Nanobody mutations against a Bacillota BFN domain-containing protein

A helix glutamine, polar among largely hydrophobic neighbours, marked the binding site on the target, a BFN domain-containing protein from Bacillota. The starting nanobody hydrogen-bonded to it through CDR1, while CDR2 and CDR3 lay against the surrounding surface. All structures and outcomes here were predicted by computation, and none was checked by experiment.

Target sequence: MLRFNVKAITMDVEGNFSVLLTDENEKKVLPIVIGPLEAQNIAIPLQGIKPPRPLTPDLLKSAIEELGGKPEKVVITDLKDDTYYAEVHIKQGDKLIKLDSRPSDAIALAVRTDMPIYLNVRLAEFTYDMADLKFEDKNE

Starting nanobody: QVQLQESGGGLVQAGGSLRLSCAASGNISNITYMGWYRQAPGKEREFVAGILVTMLFYADSVKGRFTISRDNAKNTVYLQMNSLKPEDTAVYYCAAFDFYDAAYYWGQGTQVTVSS

Predicted structure:
């Protein structure tokens, strides 16, 4: 499995958001198109902002932890019909639970829990070289 | 319920500058995205600039000329438009996304006209 990190949220000319995942050397990038609600759920903890009310990913984190689960990792597992799939791996005592998830939701949880994010090696062919991409980075 | 009020539009000569303002009021505590869009006659509405939390985004056609900013104390987003061109002529709309309602709110628009 290949270790990736959340690099940025970008927006294209039509106003569509993507989350950019990069490998540890920031040479490869996997862009995943997401909606505005999903982008906000990732951006808020990424910027260290605490909203006045818990967001759905905050509630999910609390539910996992209050039920005795330990979030361990996110895996981006597959690409089917232009849709990326993810798993959230949770340890509960001696059990390993693998939850099916949208990548956007898994990433939102990962940023809140410091879980590592991995890419299944079979998806490496869908990554881009960072030097070949022209995404809007944060200007501040 | 969010209300957006745009101001600062008008007529300006090419090469000139304008500053648009969008003041948000009502139940605004859950707004984390605000942006500017524009629609020229006979064209579809297009994205101009946006701010998601603290991240800034610009359409390629306005990069280096336009600057978006936010004054959190006034709940107001600004669009500083410099080096204006006739192709910037459009009605400019402010939009806000409320993440709790999962809904966009729109202003009524302000006309910007750039003459040659």
């Amino acid at each position: 499995m290949l270790r990736f990190n959340v690099k940025a949220i970008t927006m294209d000319v039509e106003g569509n958001f993507s989350v950019l995942l990069t490998d540890e050397n920031e040479k490869k990038v996997l862009p995943i198109v997401i909606g505005p609600l999903e982008a906000q759920n990732i951006a808020i903890p990424l910027q260290g902002i605490k909203p006045p009310r818990p967001l759905t990913p905050d509630l999910l984190k609390s539910a996992i932890e209050e039920l005795g689960g330990k979030p361990e990792k996110v895996v981006i597992t597959d690409l089917k019909d232009d849709t990326y799939y993810a798993e959230v791996h949770i340890k509960q005592g001696d059990k390993l639970i693998k939850l099916d998830s949208r990548p956007s939701d898994a990433i939102a949880l990962a940023v809140r829990t410091d879980m590592p994010i991995y890419l299944n090696v079979r998806l490496a062919e869908f990554t881009y070289d960072m030097a070949d991409l022209k995404f809007e980075d944060k200007n501040e | 319920q969010v209300q957006l009020q745009e101001s600062g539009g008008g007529l300006v000569q090419a090469g000139g500058s304008l500053r648009l303002s969008c003041a948000a009021s009502g139940n605004i505590s859950n707004i984390t995205y605000m942006g500017w869009y524009r629609q020229a006659p006979g064209k579809e509405r297009e994205f101009v600039a946006g701010i998601l939390v603290t991240m800034l985004f610009y359409a390629d056609s306005v990069k280096g000329r336009f600057t978006i900013s936010r004054d959190n104390a006034k709940n107001t987003v600004y669009l500083q438009m410099n080096s204006l061109k006739p192709e910037d002529t459009a009605v400019y709309y402010c939009a806000a996304f409320d993440f709790y309602d999962a809904a966009y709110y729109w202003g009524q628009g302000t006309q910007v006209t750039v003459s040659s």

Residues are numbered sequentially along each chain, not by an antibody scheme. Each mutant was made from, and compared with, the parent sequence, meaning the best design up to that point.

The first mutant combined T32->S and L56->P. Nanobody T32 in CDR1 had touched and hydrogen-bonded to target Q40, while L56 in CDR2 had no lasting target contact. Computed binding stayed about level, and the parent sequence was kept. S32 preserved both interactions with Q40 and P56 remained off the interface, suggesting that threonine's methyl group mattered little while the hydroxyl remained.

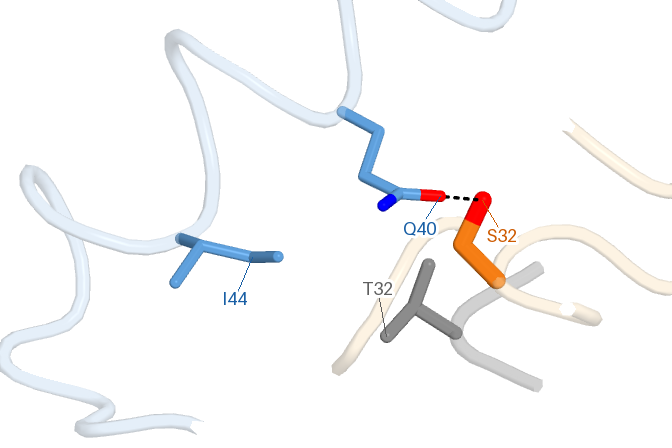
T32->S beside target Q40 and I44, with the old side chain gray, the new one orange and target residues blue. These views use one predicted model apiece and draw its polar contacts as dashes; the description keeps to bonds found in a majority of the models.

Y33->F and M55->P came next. Nanobody Y33 had rested on target M11 and F17, and M55 on target A43 and Q47. The result was a predicted loss. The mutant could not be placed reliably on the target. Losing the tyrosine hydroxyl or constraining CDR2 with proline could each have been responsible.

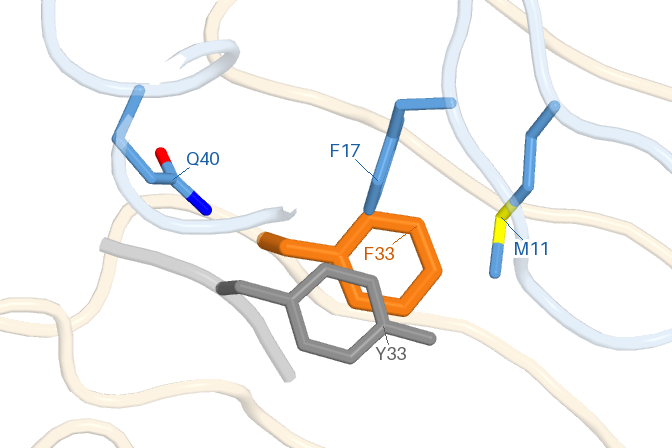
Y33->F with target M11, F17 and Q40.

L52->D changed a CDR2 leucine that lay against target F17, A39 and Q40. Computed binding went down. No dependable arrangement of the complex emerged, but a carboxylate would probably be costly to bury beside a phenyl ring and an alanine, with no positive charge to pair with.

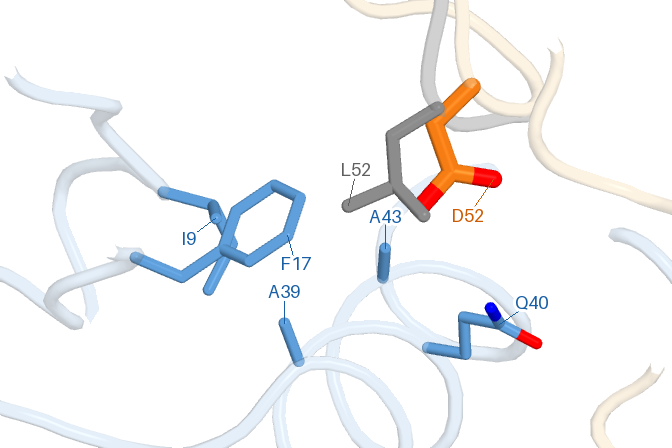
L52->D laid onto the parent's pose, among target I9, F17, A39, Q40 and A43.

L52->Y put an aromatic ring in place of the same leucine, next to target F17, A39 and Q40. This was predicted to diminish binding. The nanobody's position became uncertain. Although tyrosine offers plenty of nonpolar surface, it may have been too bulky for the space between the target's strand and helix.

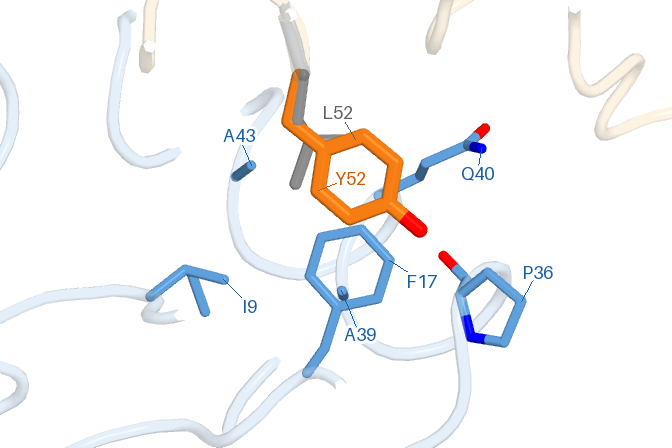
L52->Y superposed on the parent's pose, with target I9, F17, P36, A39, Q40 and A43.

With L52->Q, the leucine facing target F17, A39 and Q40 became a flexible, neutral amide. A predicted loss followed, and the complex was too uncertain for contacts to be read. Since glutamine has neither a charge nor a ring, the position seemed to need hydrophobic character as well as a suitable size.

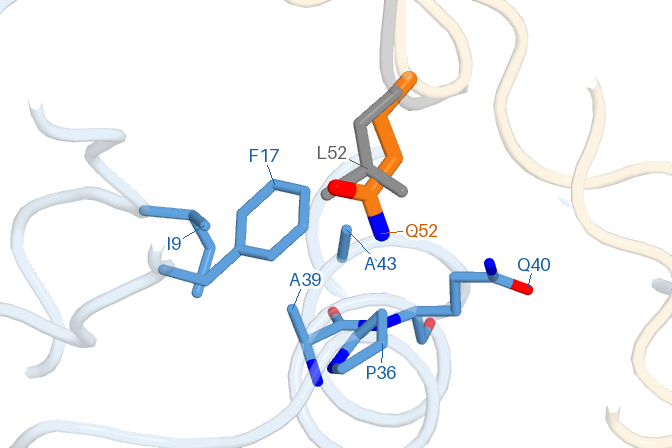
L52->Q overlaid on the parent's pose, near target I9, F17, P36, A39, Q40 and A43.

Y33->D and F97->Y altered two nanobody rings, the first in contact with target M11 and F17, the second, in CDR3, with target P36. Computed binding fell, and no clear binding mode was found. Aspartate would leave a hydrophobic patch poorly covered, though the added hydroxyl at position 97 could also have contributed.

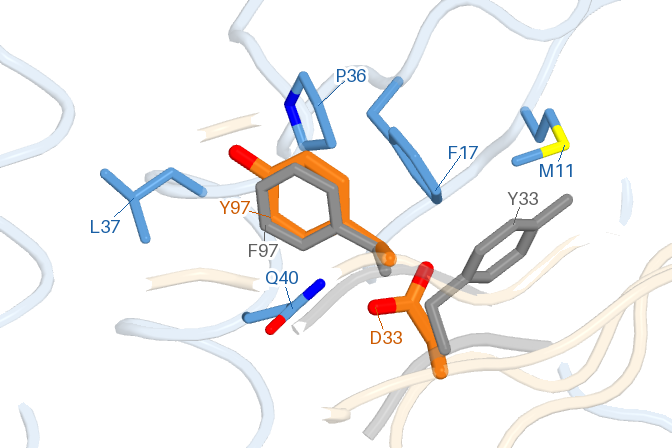
Y33->D and F97->Y laid onto the parent's pose, with target M11, F17, P36, L37 and Q40.

F99->M replaced a CDR3 ring that leaned on target L37. Predicted binding was essentially unchanged, so the mutation was not adopted. M99 lay against target I44 and L55 instead, while nanobody Y100 touched L55 and hydrogen-bonded to the backbone of target R53. The loop apparently traded one set of contacts for another of similar worth.

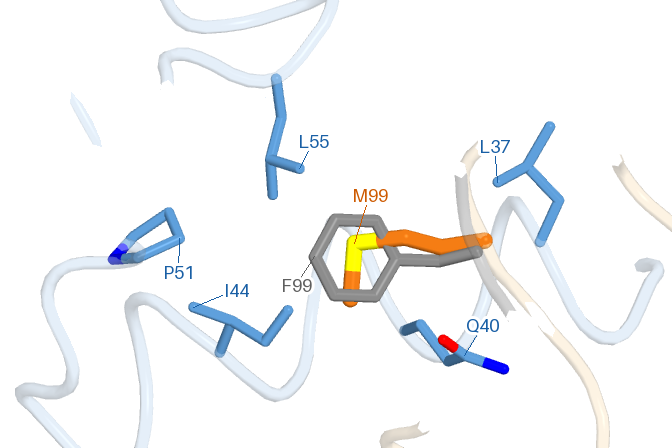
F99->M with target L37, Q40, I44, P51 and L55.

Y104->R changed a CDR3 tyrosine that only grazed target P36. Computed binding went down. The mutant had no trustworthy placement, and so light a contact did not explain the result. The tyrosine may have helped support the loop's shape.

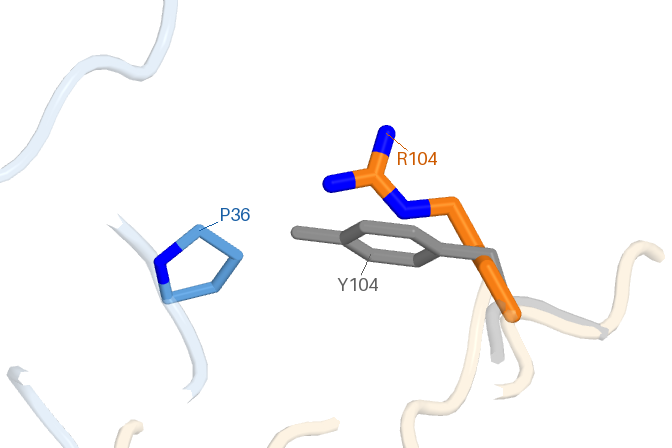
Y104->R superposed on the parent's pose, beside target P36.

V53->L in CDR2 was paired with F99->Y in CDR3. The valine had touched target I44, and the phenylalanine target L37. Together they gave a predicted gain, and this mutant became the parent sequence. L53 reached target A43, I44, Q47 and I49, while Y99 met target L37, Q40 and L55. Both larger side chains plausibly covered the helix and nearby loop more fully, but neither could be credited alone.

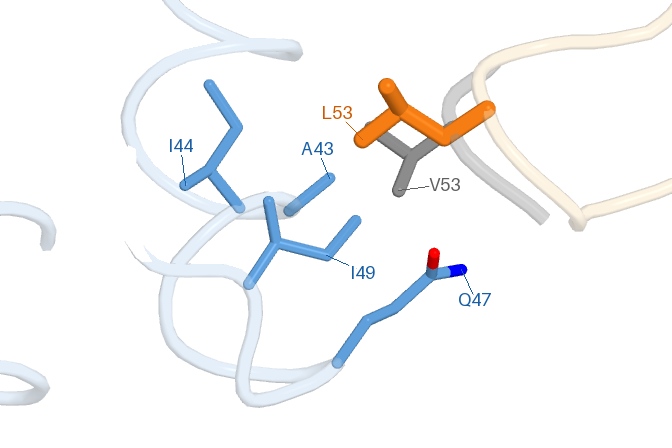
V53->L among target A43, I44, Q47 and I49.

L52->I and Y58->G both fell in CDR2. In this parent, L52 contacted target F17 and A39, whereas Y58 had no persistent partner on the target. The predicted loss was large, and the complex could not be modelled with confidence. Isoleucine branches closer to the backbone and may have fitted poorly, or glycine may have loosened the CDR2 structure.

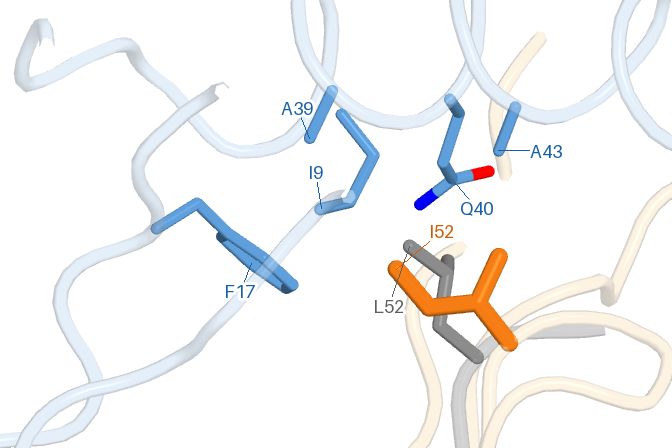
L52->I with target I9, F17, A39, Q40 and A43.

Y99->H exchanged the nanobody tyrosine lying against target L37, Q40 and L55 for a smaller ring. Computed binding held roughly steady, and Y99 stayed in the parent sequence. H99 retained only the L37 contact. Together with the methionine result, this suggested a tolerant position, where broader contact did not necessarily help.

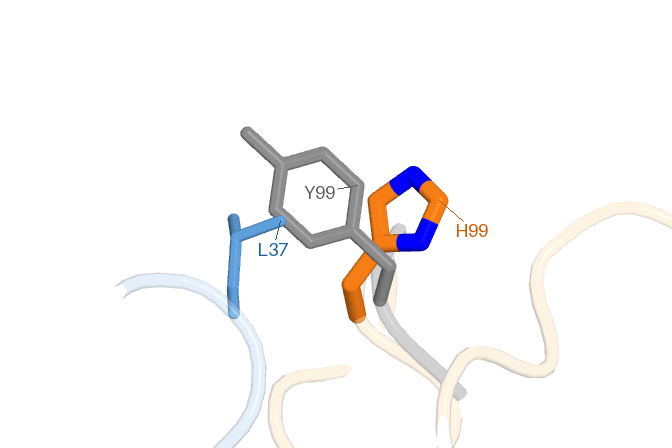
Y99->H beside target L37, with the parent nanobody laid onto the mutant's pose.

M55->Q changed a CDR2 methionine that by then sat against target I9 and A43. Computed binding went up sharply, and the mutation was carried forward. Q55 hydrogen-bonded to the backbone of I9, something methionine's side chain is poorly equipped to do. Nanobody T54 also gained a backbone hydrogen bond to target Q47, and Y99 a contact with target N41, while packing was lost between nanobody T32 and target Q40 and between nanobody L52 and target A39. The new polar links probably seated CDR2 more precisely.

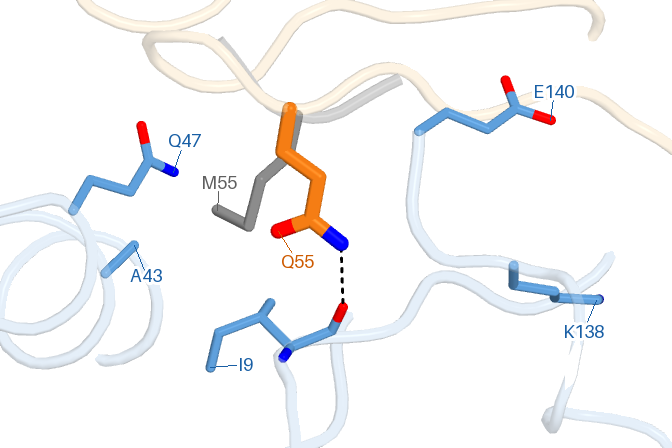
M55->Q with target I9, A43, Q47, K138 and E140.

Q55->R and F97->H were then combined. Nanobody Q55 had bonded to the target I9 backbone, and F97 had covered target P36, L37 and Q40. The pair was predicted to diminish binding greatly, and the mutant's contacts could not be assigned reliably. Arginine may have been too long or too charged for its spot, and histidine too polar for the proline and leucine.

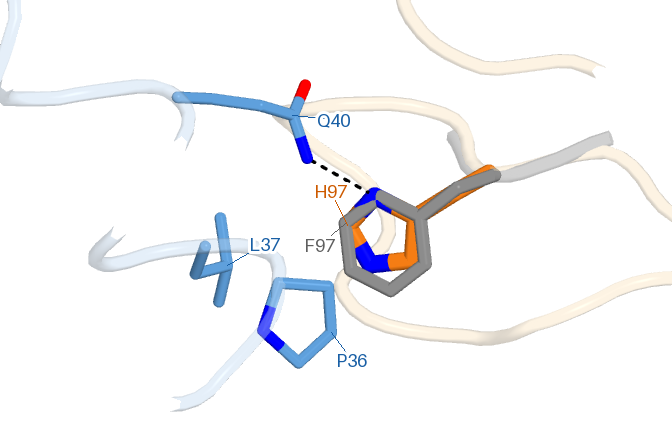
F97->H, from the mutant also carrying Q55->R, with target P36, L37 and Q40.

Another mutant joined T54->I to F97->H. Nanobody T54 had hydrogen-bonded to target Q47 through both backbone and side chain, and F97 had lain across target P36, L37 and Q40. Computed binding dropped steeply. I54 kept the backbone bond and touched Q47 but had no hydroxyl to offer. H97 stayed on P36 and hydrogen-bonded to Q40, yet lost L37. Either loss could have mattered; F97->H was common to two heavily disfavored mutants but was never tried alone.

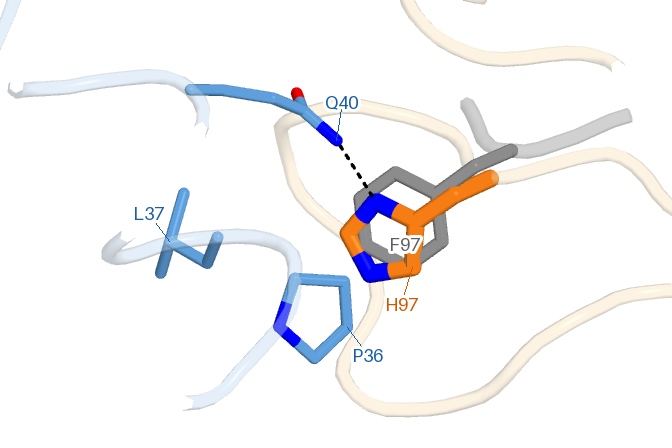
F97->H, from the mutant also carrying T54->I, with target P36, L37 and Q40.

T32->L replaced the CDR1 threonine that hydrogen-bonded to target Q40. It brought a large predicted loss. L32 pressed against target Q40 and I44 without that bond, and nanobody Y99 lost touch with target N41. Given that serine had been tolerated, a small hydroxyl-bearing residue seemed to suit this spot better than extra hydrophobic bulk.

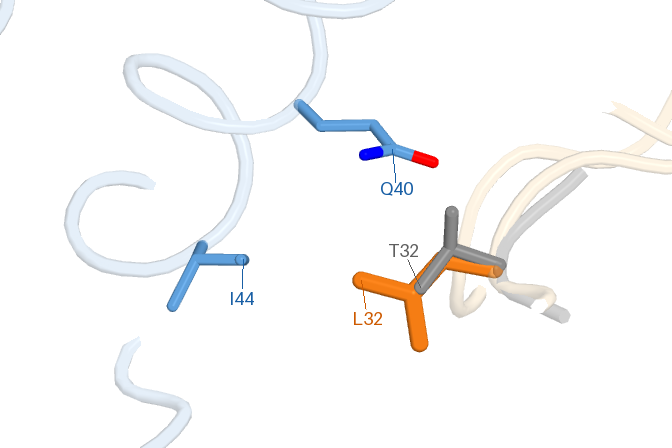
T32->L next to target Q40 and I44.

F57->Q changed a CDR2 phenylalanine that lay along the target strand at I9, T10 and M11. The mutation was predicted to boost binding and entered the parent sequence. Q57 hydrogen-bonded to the backbone of both I9 and M11. An amide can donate and accept hydrogen bonds, which likely suited the exposed strand better than a ring did. Nanobody L52 gained contact with target I9 and a backbone hydrogen bond to target Q47. Meanwhile, nanobody Q55 gave up its bond to I9, and framework F47 its contact with target G15.

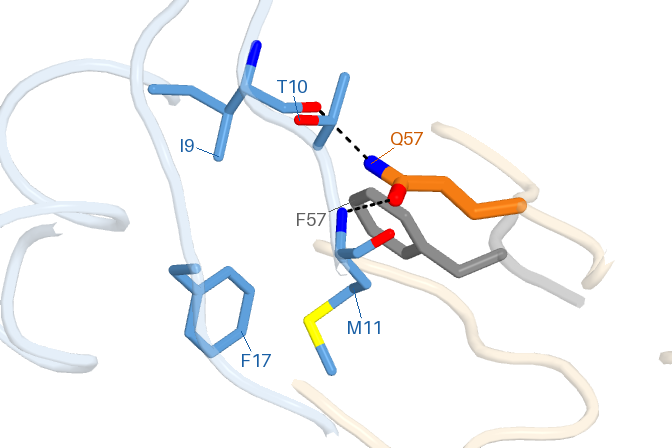
F57->Q with target I9, T10, M11 and F17.

Y33->N was made together with A102->V. Nanobody Y33 had covered target M11 and F17, while A102 in CDR3 only brushed target L37. Computed binding went far down, and no convincing complex was obtained. Removal of the ring was a plausible cause, although valine might also have disturbed CDR3.

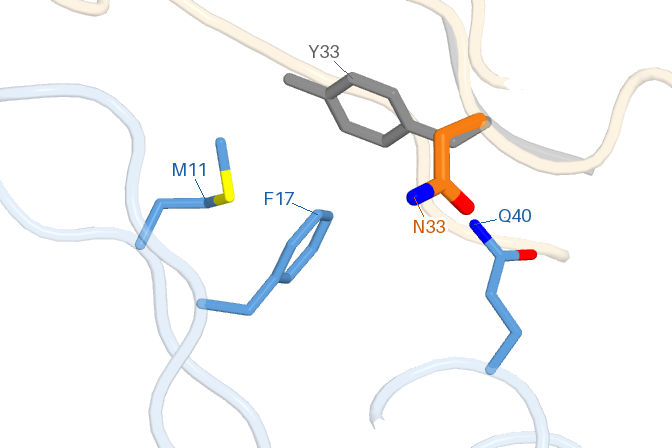
Y33->N laid onto the parent's pose, with target M11, F17 and Q40.

The best design overall carried V53->L, M55->Q, F57->Q and F99->Y. Its computed binding was far above that of the starting nanobody, and its interface was modelled with confidence.

Final nanobody: QVQLQESGGGLVQAGGSLRLSCAASGNISNITYMGWYRQAPGKEREFVAGILLTQLQYADSVKGRFTISRDNAKNTVYLQMNSLKPEDTAVYYCAAFDYYDAAYYWGQGTQVTVSS

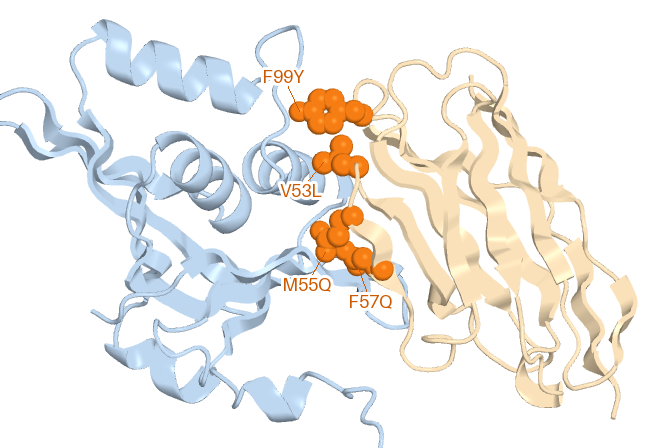
The whole final complex, with the target pale blue, the nanobody pale orange and side chains that differ from the start as orange spheres.

Taken together, the predictions favored a binder that covered the target's hydrophobic patches and hydrogen-bonded to the polar groups around them. Leucine was preferred at nanobody position 52, against target I9, F17, Q40 and A43. Nanobody Y33 over target M11 and F17, F97 over target P36 and L37, and L53 beside target I44 and I49 supplied further packing, although these three were only ever changed in pairs with other mutations. Nanobody position 99 accepted several side chains.

On the polar side, the predictions favored a small hydroxyl residue at nanobody position 32 for target Q40, probably threonine at 54 for target Q47, and glutamines at 55 and 57, with Q57 holding the target strand's backbone in the final model. They argued against charged, polar or aromatic replacements at 52, leucine at 32 and arginine at 104, and, less certainly, against any of the tested departures from Y33 and F97.